# Reading an antibody interface on holo-[acyl-carrier-protein] synthase

The target is holo-[acyl-carrier-protein] synthase from Shewanella baltica: MAIVGLGTDIVEIERIQAHVARAGDKLAKRVLTEAELAIYTGHSQPSRYLAKRFAAKEAAAKALGTGIGRGVSFQHIHIGNNEDGAPTIHFTEGALARLQQLKATVGHISIADEKSYAIATVIIESQ

The starting binder is an antibody Fv: VH: QVQLVQSGAEVKKPGSSVKVSCKASGGTFTYYSIHWVRQAPGQGLEWIGRIRADKGKANYNQKFKGRATITADKSTSTAYMELSSLRSEDTAVYYCARADLGDILPLTYWGQGTLVTVSS VL: QIQLTQSPSSLSASVGDRVTITCSASSSIYDVYWYQQKPGKAPKAWIYYASILQSGVPSRFSGSGSGTDYTLTISSLQPEDFATYYCQQSRYYPFTFGGGTKVEIK

Backbone model:
């Protein structure tokens, strides 16, 4: 097994809050999958949740080597949690196609936040 | 307040290169993407590419891949776009612009533009 | 790449007229972004997420649409609205612009 991609991204949570204040759920609907949007809608800290998913998906797209927009969209990247609460990542559509081009099979993700920032790191490996 | 100030107009011969600078002030340079857009005389807007300074990697319009190089210098808050193997069709005003949030548009802050004229 | 076709390419109108500009994408995109540009000036962000006015944009402007078809409407054209309007998409690189719609005084 080998690491074939690594990506990291950081976002200022206030910037996410400002977008939500100006445009409501437009950013969330762009970034979040339907399942993630359901969680966002009921979340006690929705802007913080959105910030974490934004950073996560940007980091994932960087790990794939494309960034968002070269056949890889936010909607192709799915962030969930396992039974222990640790974040998980999987890919569909254009992101999955890119993963396969890299001969990769699995992604790993870590997400952290502080008062002002959310950060995510994604590693992609072949098997 | 965010300001983007570009380098001055340039006249170039075919086959040469040009490097346009874009100095940002009034905001955090490294967390926003800087995009490059050009406009030939009497024509529409054409997206060249973008960079985030914190990542150091750029994404390009395929049309310019191999000729365009977009870079950033965090210490001076300056982005650069270099276009090589210039042709007369590259005569245009070149703009830098900053997005609000990563790859999320619109381009909310624009430089004043840099006219690059390619003539023999 | 995604092709954005703006219609009309130009139009002449009088102060007070209602003006509608369309932007059609070659395949489904996210919301478009609209820019206003006056001669000799850089473009200004005008409408984002297809329908949300940028700060300082007069309420006579509106935007709508989804998928492939989007519109920008000026309900009562004013002298300062004579400009070229561009749409832009952000789903796929390159982040293409429409060809522009020039709004001229009649």
């Amino acid at each position: 097994m080998a690491i074939v991609g690594l990506g990291t991204d950081i976002v200022e949570i206030e910037r996410i809050q400002a977008h939500v204040a100006r445009a409501g759920d437009k950013l969330a609907k762009r970034v979040l999958t339907e399942a993630e949007l359901a969680i966002y809608t009921g979340h006690s800290q929705p802007s913080r949740y959105l910030a974490k998913r934004f950073a996560a998906k940007e980091a994932a797209a960087k790990a794939l080597g494309t960034g968002i927009g070269r056949g890889v969209s936010f909607q192709h990247i799915h962030i969930g949690n396992n039974e222990d609460g640790a974040p998980t990542i999987h890919f569909t559509e254009g992101a999955l196609a890119r993963l396969q081009q890299l001969k990769a099979t699995v992604g790993h993700i870590s997400i952290a936040d502080e008062k002002s920032y959310a950060i995510a790191t994604v590693i992609i490996e072949s098997q | 307040q965010v300001q983007l100030v570009q380098s001055g107009a340039e006249v170039k011969k075919p086959g040469s290169s040009v490097k346009v600078s874009c100095k940002a002030s009034g905001g955090t340079f490294t967390y926003y993407s800087i995009h490059w857009v050009r406009q030939a005389p009497g024509q529409g807007l054409e997206w060249i590419g973008r960079i985030r300074a914190d990542k150091g990697k750029a994404n390009y319009n395929q049309k310019f891949k191999g000729r365009a190089t977009i870079t950033a210098d965090k210490s001076t808050s300056t982005a650069y776009m270099e276009l090589s193997s210039l042709r007369s069709e590259d005569t245009a005003v070149y703009y830098c612009a900053r997005a609000d949030l990563g790859d999320i548009l619109p381009l909310t802050y624009w430089g004043q533009g840099t006219l690059v004229t390619v003539s023999s | 790449q995604i092709q954005l076709t703006q219609s009309p390419s130009s139009l002449s109108a009088s102060v007070g007229d209602r003006v509608t500009i369309t932007c059609s994408a070659s395949s489904s995109i996210y919301d478009v972004y609209w820019y206003q540009q006056k001669p000799g000036k850089a473009p200004k962000a005008w409408i984002y997420y297809a329908s949300i006015l940028q700060s300082g944009v007069p309420s006579r402007f509106s935007g709508s649409g989804s998928g492939t078809d989007y519109t920008l409407t000026i309900s009562s054209l004013q002298p300062e609205d004579f400009a070229t309007y561009y749409c832009q998409q952000s789903r796929y690189y390159p982040f293409t612009f429409g060809g522009g719609t020039k709004v001229e005084i009649k």

Residues are numbered sequentially along each chain. Antibody residues carry the prefix VH or VL.

The site is largely helical. It mixes hydrophobic target residues such as L27, F54 and F74 with basic ones such as R15, K26 and R30. Acidic target residues D9 and E58 also belong to it, as does a glycine-rich loop running from G65 to R70.

All structures and binding effects here are predictions, and none of these antibodies has been made or assayed. Each mutant is built from the best design so far, the incumbent, and compared with it.

## Target R30, the glycine-rich loop and the hydrophobic patch

What happens with S to K at VL position 90 and Y to H at VL position 93? The mutant ranks worse. In the incumbent, VL S90 grazes target R30, while VL Y93 lies against target G69 and R70 and shares a backbone hydrogen bond with G69. Lysine might repel the arginine, but the mutant has no reliable modelled pose in which to check.

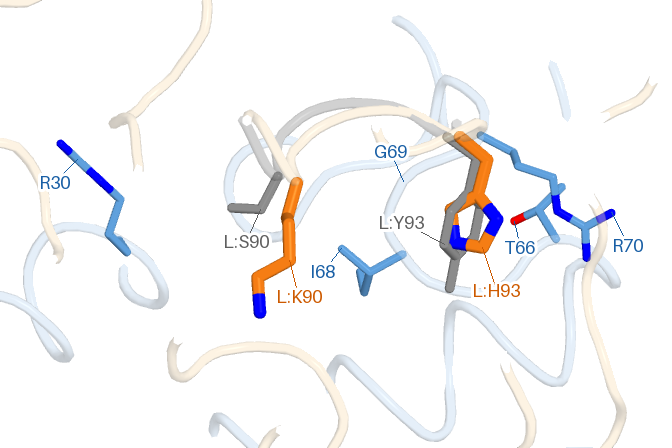
VL S90K and Y93H near target R30, G69 and R70, with old side chains in gray, new ones in orange and target residues in blue. Each close-up shows one of several predicted models, with close polar atoms joined by dashes; the text counts only contacts that most of the models share.

How about K to Q at VH position 55 with D to Y at VL position 31? Computed binding goes down. VH K55 rests against target K62, and VL D31 forms a salt bridge with target K26. Tyrosine cannot supply that negative charge, though the mutant's placement is uncertain and either swap could be responsible.

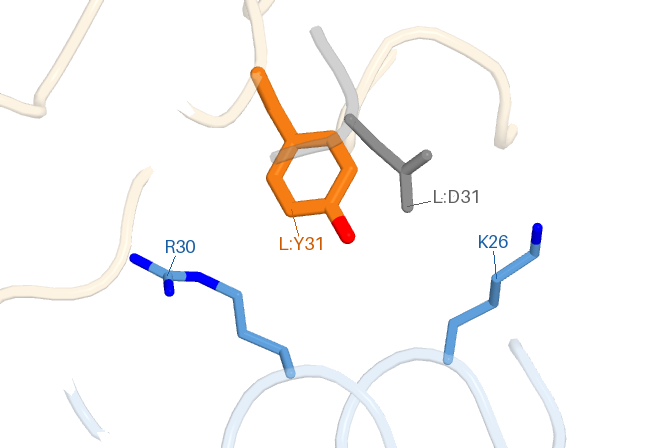
VL D31Y beside target K26 and R30.

What follows from L to K at VH position 101 and Y to T at VL position 30? The calculation disfavors the pair. VH L101 nestles against target I16, H19 and F54, and VL Y30 leans on target R30. The new contacts are unresolved, but putting a charge in a greasy patch and removing an aromatic ring are both plausible costs.

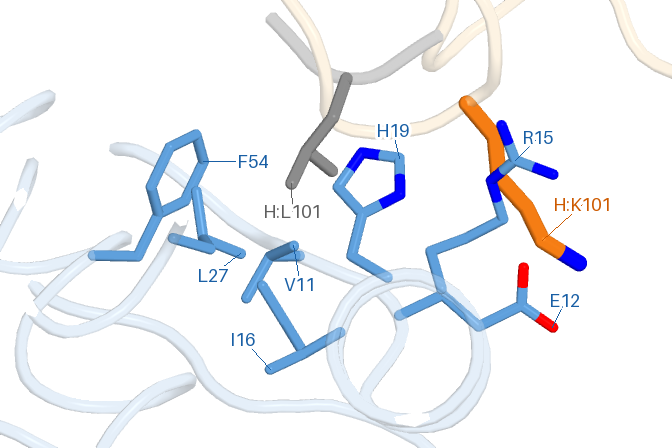
VH L101K, laid onto the incumbent's pose, near target I16, H19 and F54.

Does S to K at VL position 90 fare differently alongside Y to M at VL position 93? This mutant also ranks worse than the incumbent. The model cannot place it with confidence, leaving the fate of the contacts with target R30, G69 and R70 unknown. The shared lysine is a suspect, but both mutants that carry it also lose VL Y93.

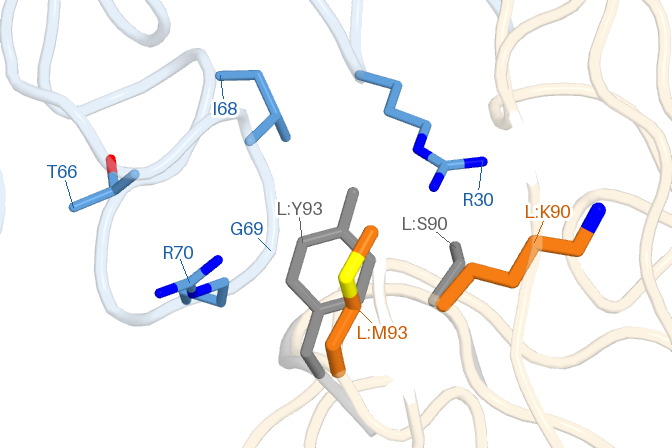
VL S90K and Y93M near target R30, G69 and R70.

And L to E at VH position 101 with S to Q at VL position 90? Predicted binding is reduced, so the starting design remains the incumbent. No dependable pose shows how glutamine meets target R30. Both charges tried at VH 101 appear in poorer mutants, which suggests that the patch around target F54 prefers a nonpolar partner, although neither swap comes alone.

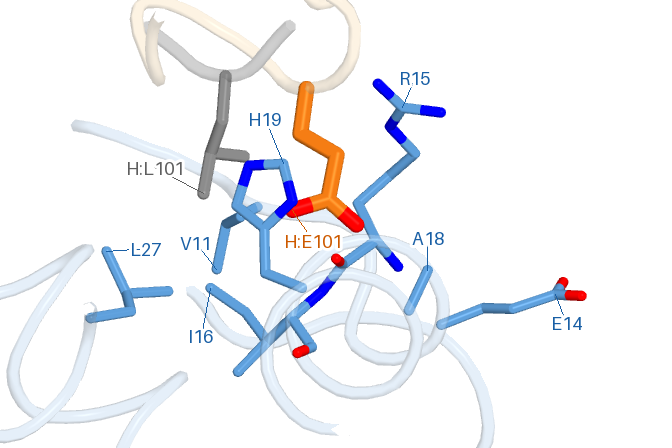
VH L101E, overlaid on the incumbent's pose, near target R15, I16 and H19.

What does S to N at VL position 90 do alone? It ranks far better and becomes the incumbent. Where serine only brushes target R30, asparagine makes a hydrogen bond. Its neutral amide reaches slightly farther, apparently enough to meet the arginine.

Contacts shift elsewhere too, so the gain may not be purely local. VH R50 gains a hydrogen bond to the backbone of target I68, VH Y32 lets go of target R15, and VL Y49 loses its backbone hydrogen bond to target K26.

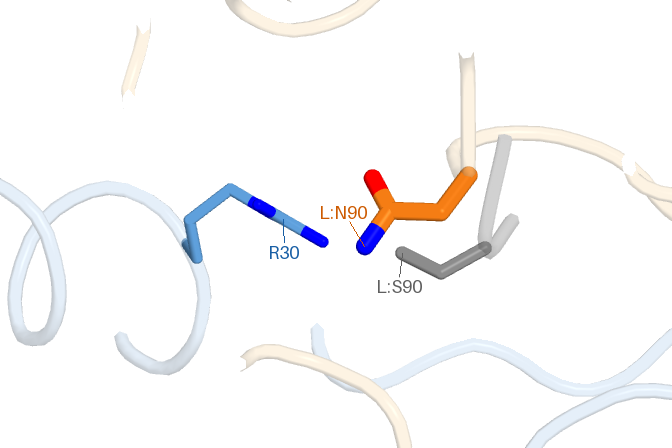
VL S90N next to target R30.

## The VL tyrosines and the VH loops

What is the effect of Y to V at VL position 49? Computed binding drops sharply. The incumbent's tyrosine hydrogen-bonds to target H19 and spreads across H19, A23 and K26. Valine is short and lacks a hydroxyl, so it probably cannot span this helical surface, though the mutant's pose is too uncertain to confirm that.

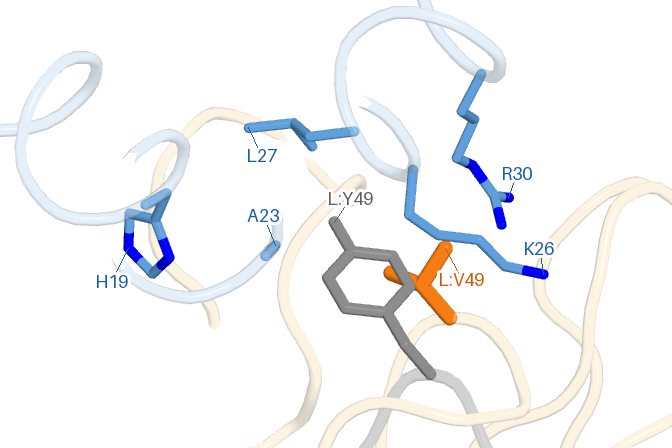
VL Y49V with target H19, A23 and K26.

How do N to Y at VH position 59 and G to H at VH position 102 compare with the incumbent? The mutant is predicted to bind worse. VH N59 skims target G69 and R70, and VH G102 skims target F54 and E58. The new tyrosine packs against target R70 and the histidine against target E58. These fuller contacts do not explain the lower rank.

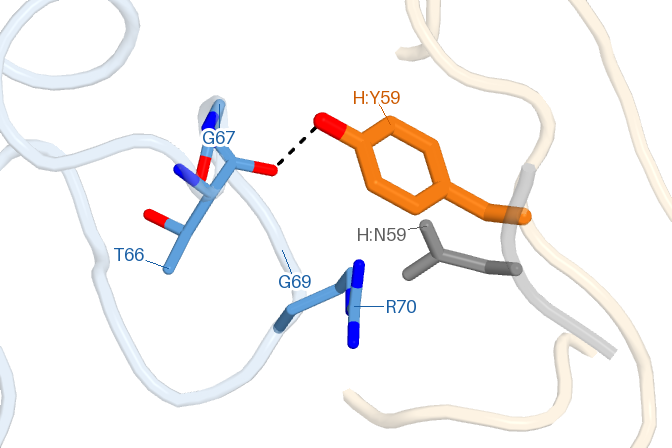
VH N59Y beside target T66, G67, G69 and R70.

What about Y to F at VL position 33? It ranks far worse. The swap removes only a hydroxyl, but that group hydrogen-bonds to target R30, and phenylalanine keeps no stable contact with the target. A salt bridge between VH D54 and target K62 also disappears. Together with VL N90, this suggests that target R30 rewards hydrogen-bonding partners.

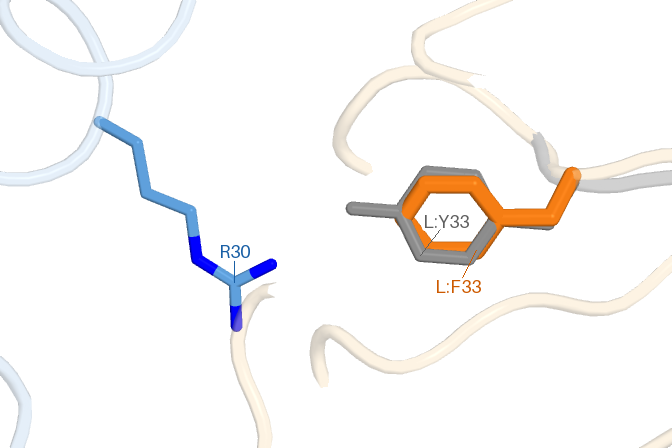
VL Y33F next to target R30.

## CDR-H2 and CDR-L2

What comes of K to I at VH position 57 plus S to D at VL position 51? Predicted binding improves, and both swaps carry forward. VH K57 hydrogen-bonds to the backbone of target G65 but sits near the like charge of target R70. Isoleucine removes that charge and settles against target T66.

VL S51 has no persistent target contact, whereas aspartate forms a salt bridge with target K26 as VL D31 loses its own. Among other shifts, VH T30 and Y31 gain hydrogen bonds to target R15 and D9, respectively. Better charge matching may explain the gain, but the credit cannot be divided between the swaps.

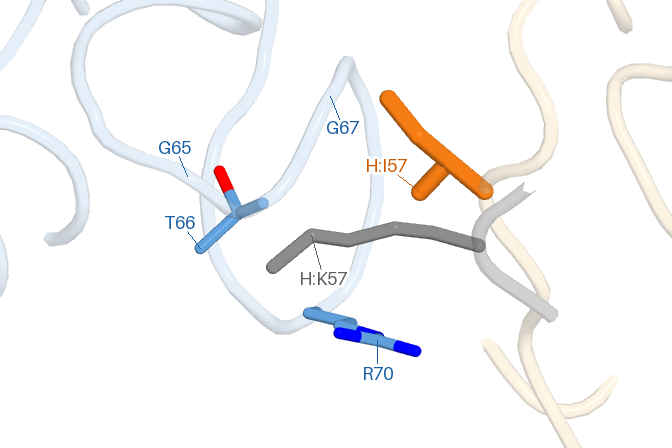
VH K57I beside target G65, T66 and R70.

Where do K to Y at VH position 55 and A to E at VH position 58 lead? The calculation favors this mutant, making it the incumbent. VH 55 trades a salt bridge with target D9 for a hydrogen bond to target E58 and packing against target K62 and G67. VH 58 keeps its backbone hydrogen bond to target R70 and adds a salt bridge to it. Either swap could help, since both make the antibody less positive near basic target residues.

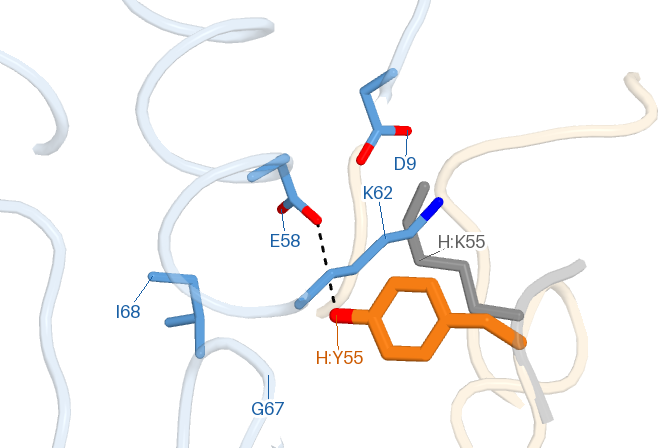
VH K55Y among target D9, E58, K62 and G67.

## CDR-H3 and the target helices

How does L to N at VH position 105 fare with Y to W at VL position 49? It ranks worse than the incumbent. VH L105 packs against target H19, which asparagine hardly reaches. Tryptophan at VL 49 contacts target K26 and L27 but gives up tyrosine's hold on target H19, A23 and R30. VL Y33 also loses its hydrogen bond to target R30. Looser contact with target H19 or R30 could account for the decline.

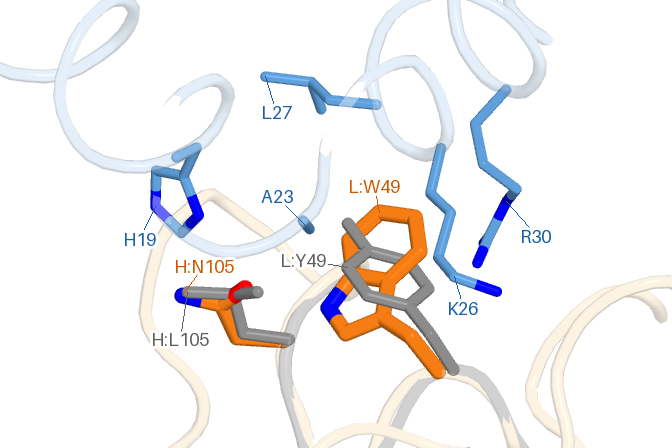
VH L105N and VL Y49W near target H19, K26, L27 and R30.

What happens with D to Q at VH position 100 and L to Y at VH position 101? Predicted binding is greatly reduced. VH 100 makes only glancing contact either way. At VH 101, tyrosine keeps leucine's packing against target R15 and F54 but loses H19 and L27. Elsewhere, VH Y31 loses its hydrogen bond to target D9, and VH E58 its salt bridge to target R70. The larger ring may fit poorly, though the lost charge at VH 100 could matter too.

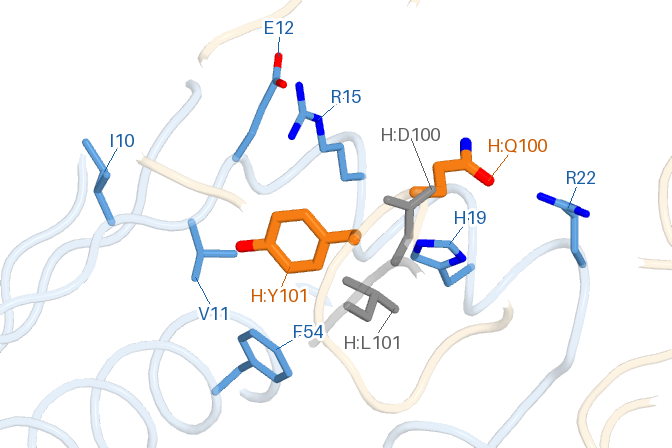
VH D100Q and L101Y near target R15, H19 and F54.

And Y to Q at VH position 55 with I to E at VH position 104? The calculation strongly disfavors this mutant, and the incumbent stays. Glutamine still touches target K62 but loses tyrosine's contacts with target E58 and G67. VH I104 sits against target L27 and F74. Glutamate leaves L27, keeps F74, and adds packing against target I68 plus a salt bridge and backbone hydrogen bond to target R30. Meanwhile, VH Y31 loses its hydrogen bonds to target D9 and I10. Burying a carboxylate may cost more than its salt bridge returns, although neither swap is isolated.

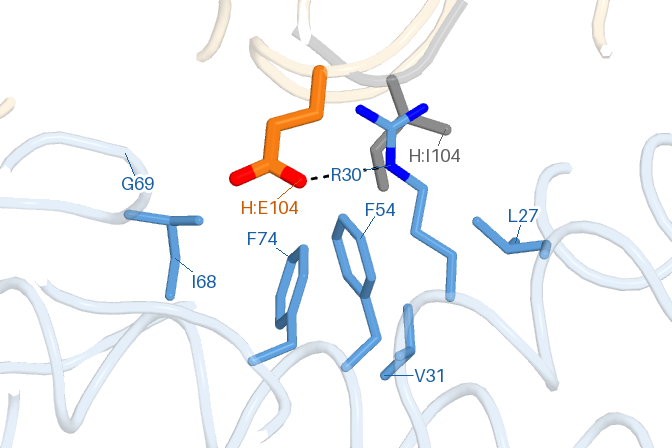
VH I104E among target L27, R30, I68 and F74.

## What this target wants from a binder

The best design carries VL S90N and S51D with VH K55Y, K57I and A58E. It ranks far better than the start, and its interface is predicted with confidence.

Its sequence is: VH: QVQLVQSGAEVKKPGSSVKVSCKASGGTFTYYSIHWVRQAPGQGLEWIGRIRADYGIENYNQKFKGRATITADKSTSTAYMELSSLRSEDTAVYYCARADLGDILPLTYWGQGTLVTVSS VL: QIQLTQSPSSLSASVGDRVTITCSASSSIYDVYWYQQKPGKAPKAWIYYADILQSGVPSRFSGSGSGTDYTLTISSLQPEDFATYYCQQNRYYPFTFGGGTKVEIK

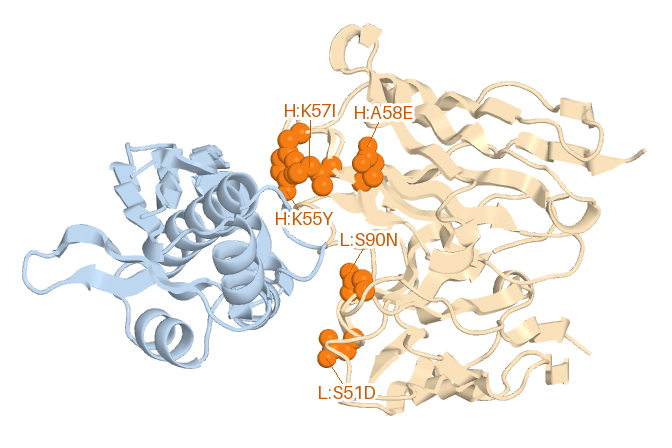
The whole final complex, with the target in pale blue, the binder in pale orange and side chains that differ from the start as orange spheres.

The predictions most clearly favor neutral hydrogen-bonding partners for target R30, namely asparagine at VL 90 and tyrosine at VL 33. They also favor tyrosine at VL 49, stretching from target H19 to K26. Single swaps support each of these choices.

Paired swaps give less direct support for aliphatic side chains at VH 101, 104 and 105, against target H19, L27, F54 and F74. Around them, the predictions favor acids at VL 51 and VH 58 facing target K26 and R70, with tyrosine at VH 55 and isoleucine at VH 57 along the glycine-rich loop. VH Y31 makes broad modelled contact around target D9 but is never varied.

The disfavored mutants suggest avoiding charges in the hydrophobic patch, lysine beside target R30, and replacements for VL Y33 or Y49. Extra bulk or a new salt bridge does not by itself guarantee better predicted binding.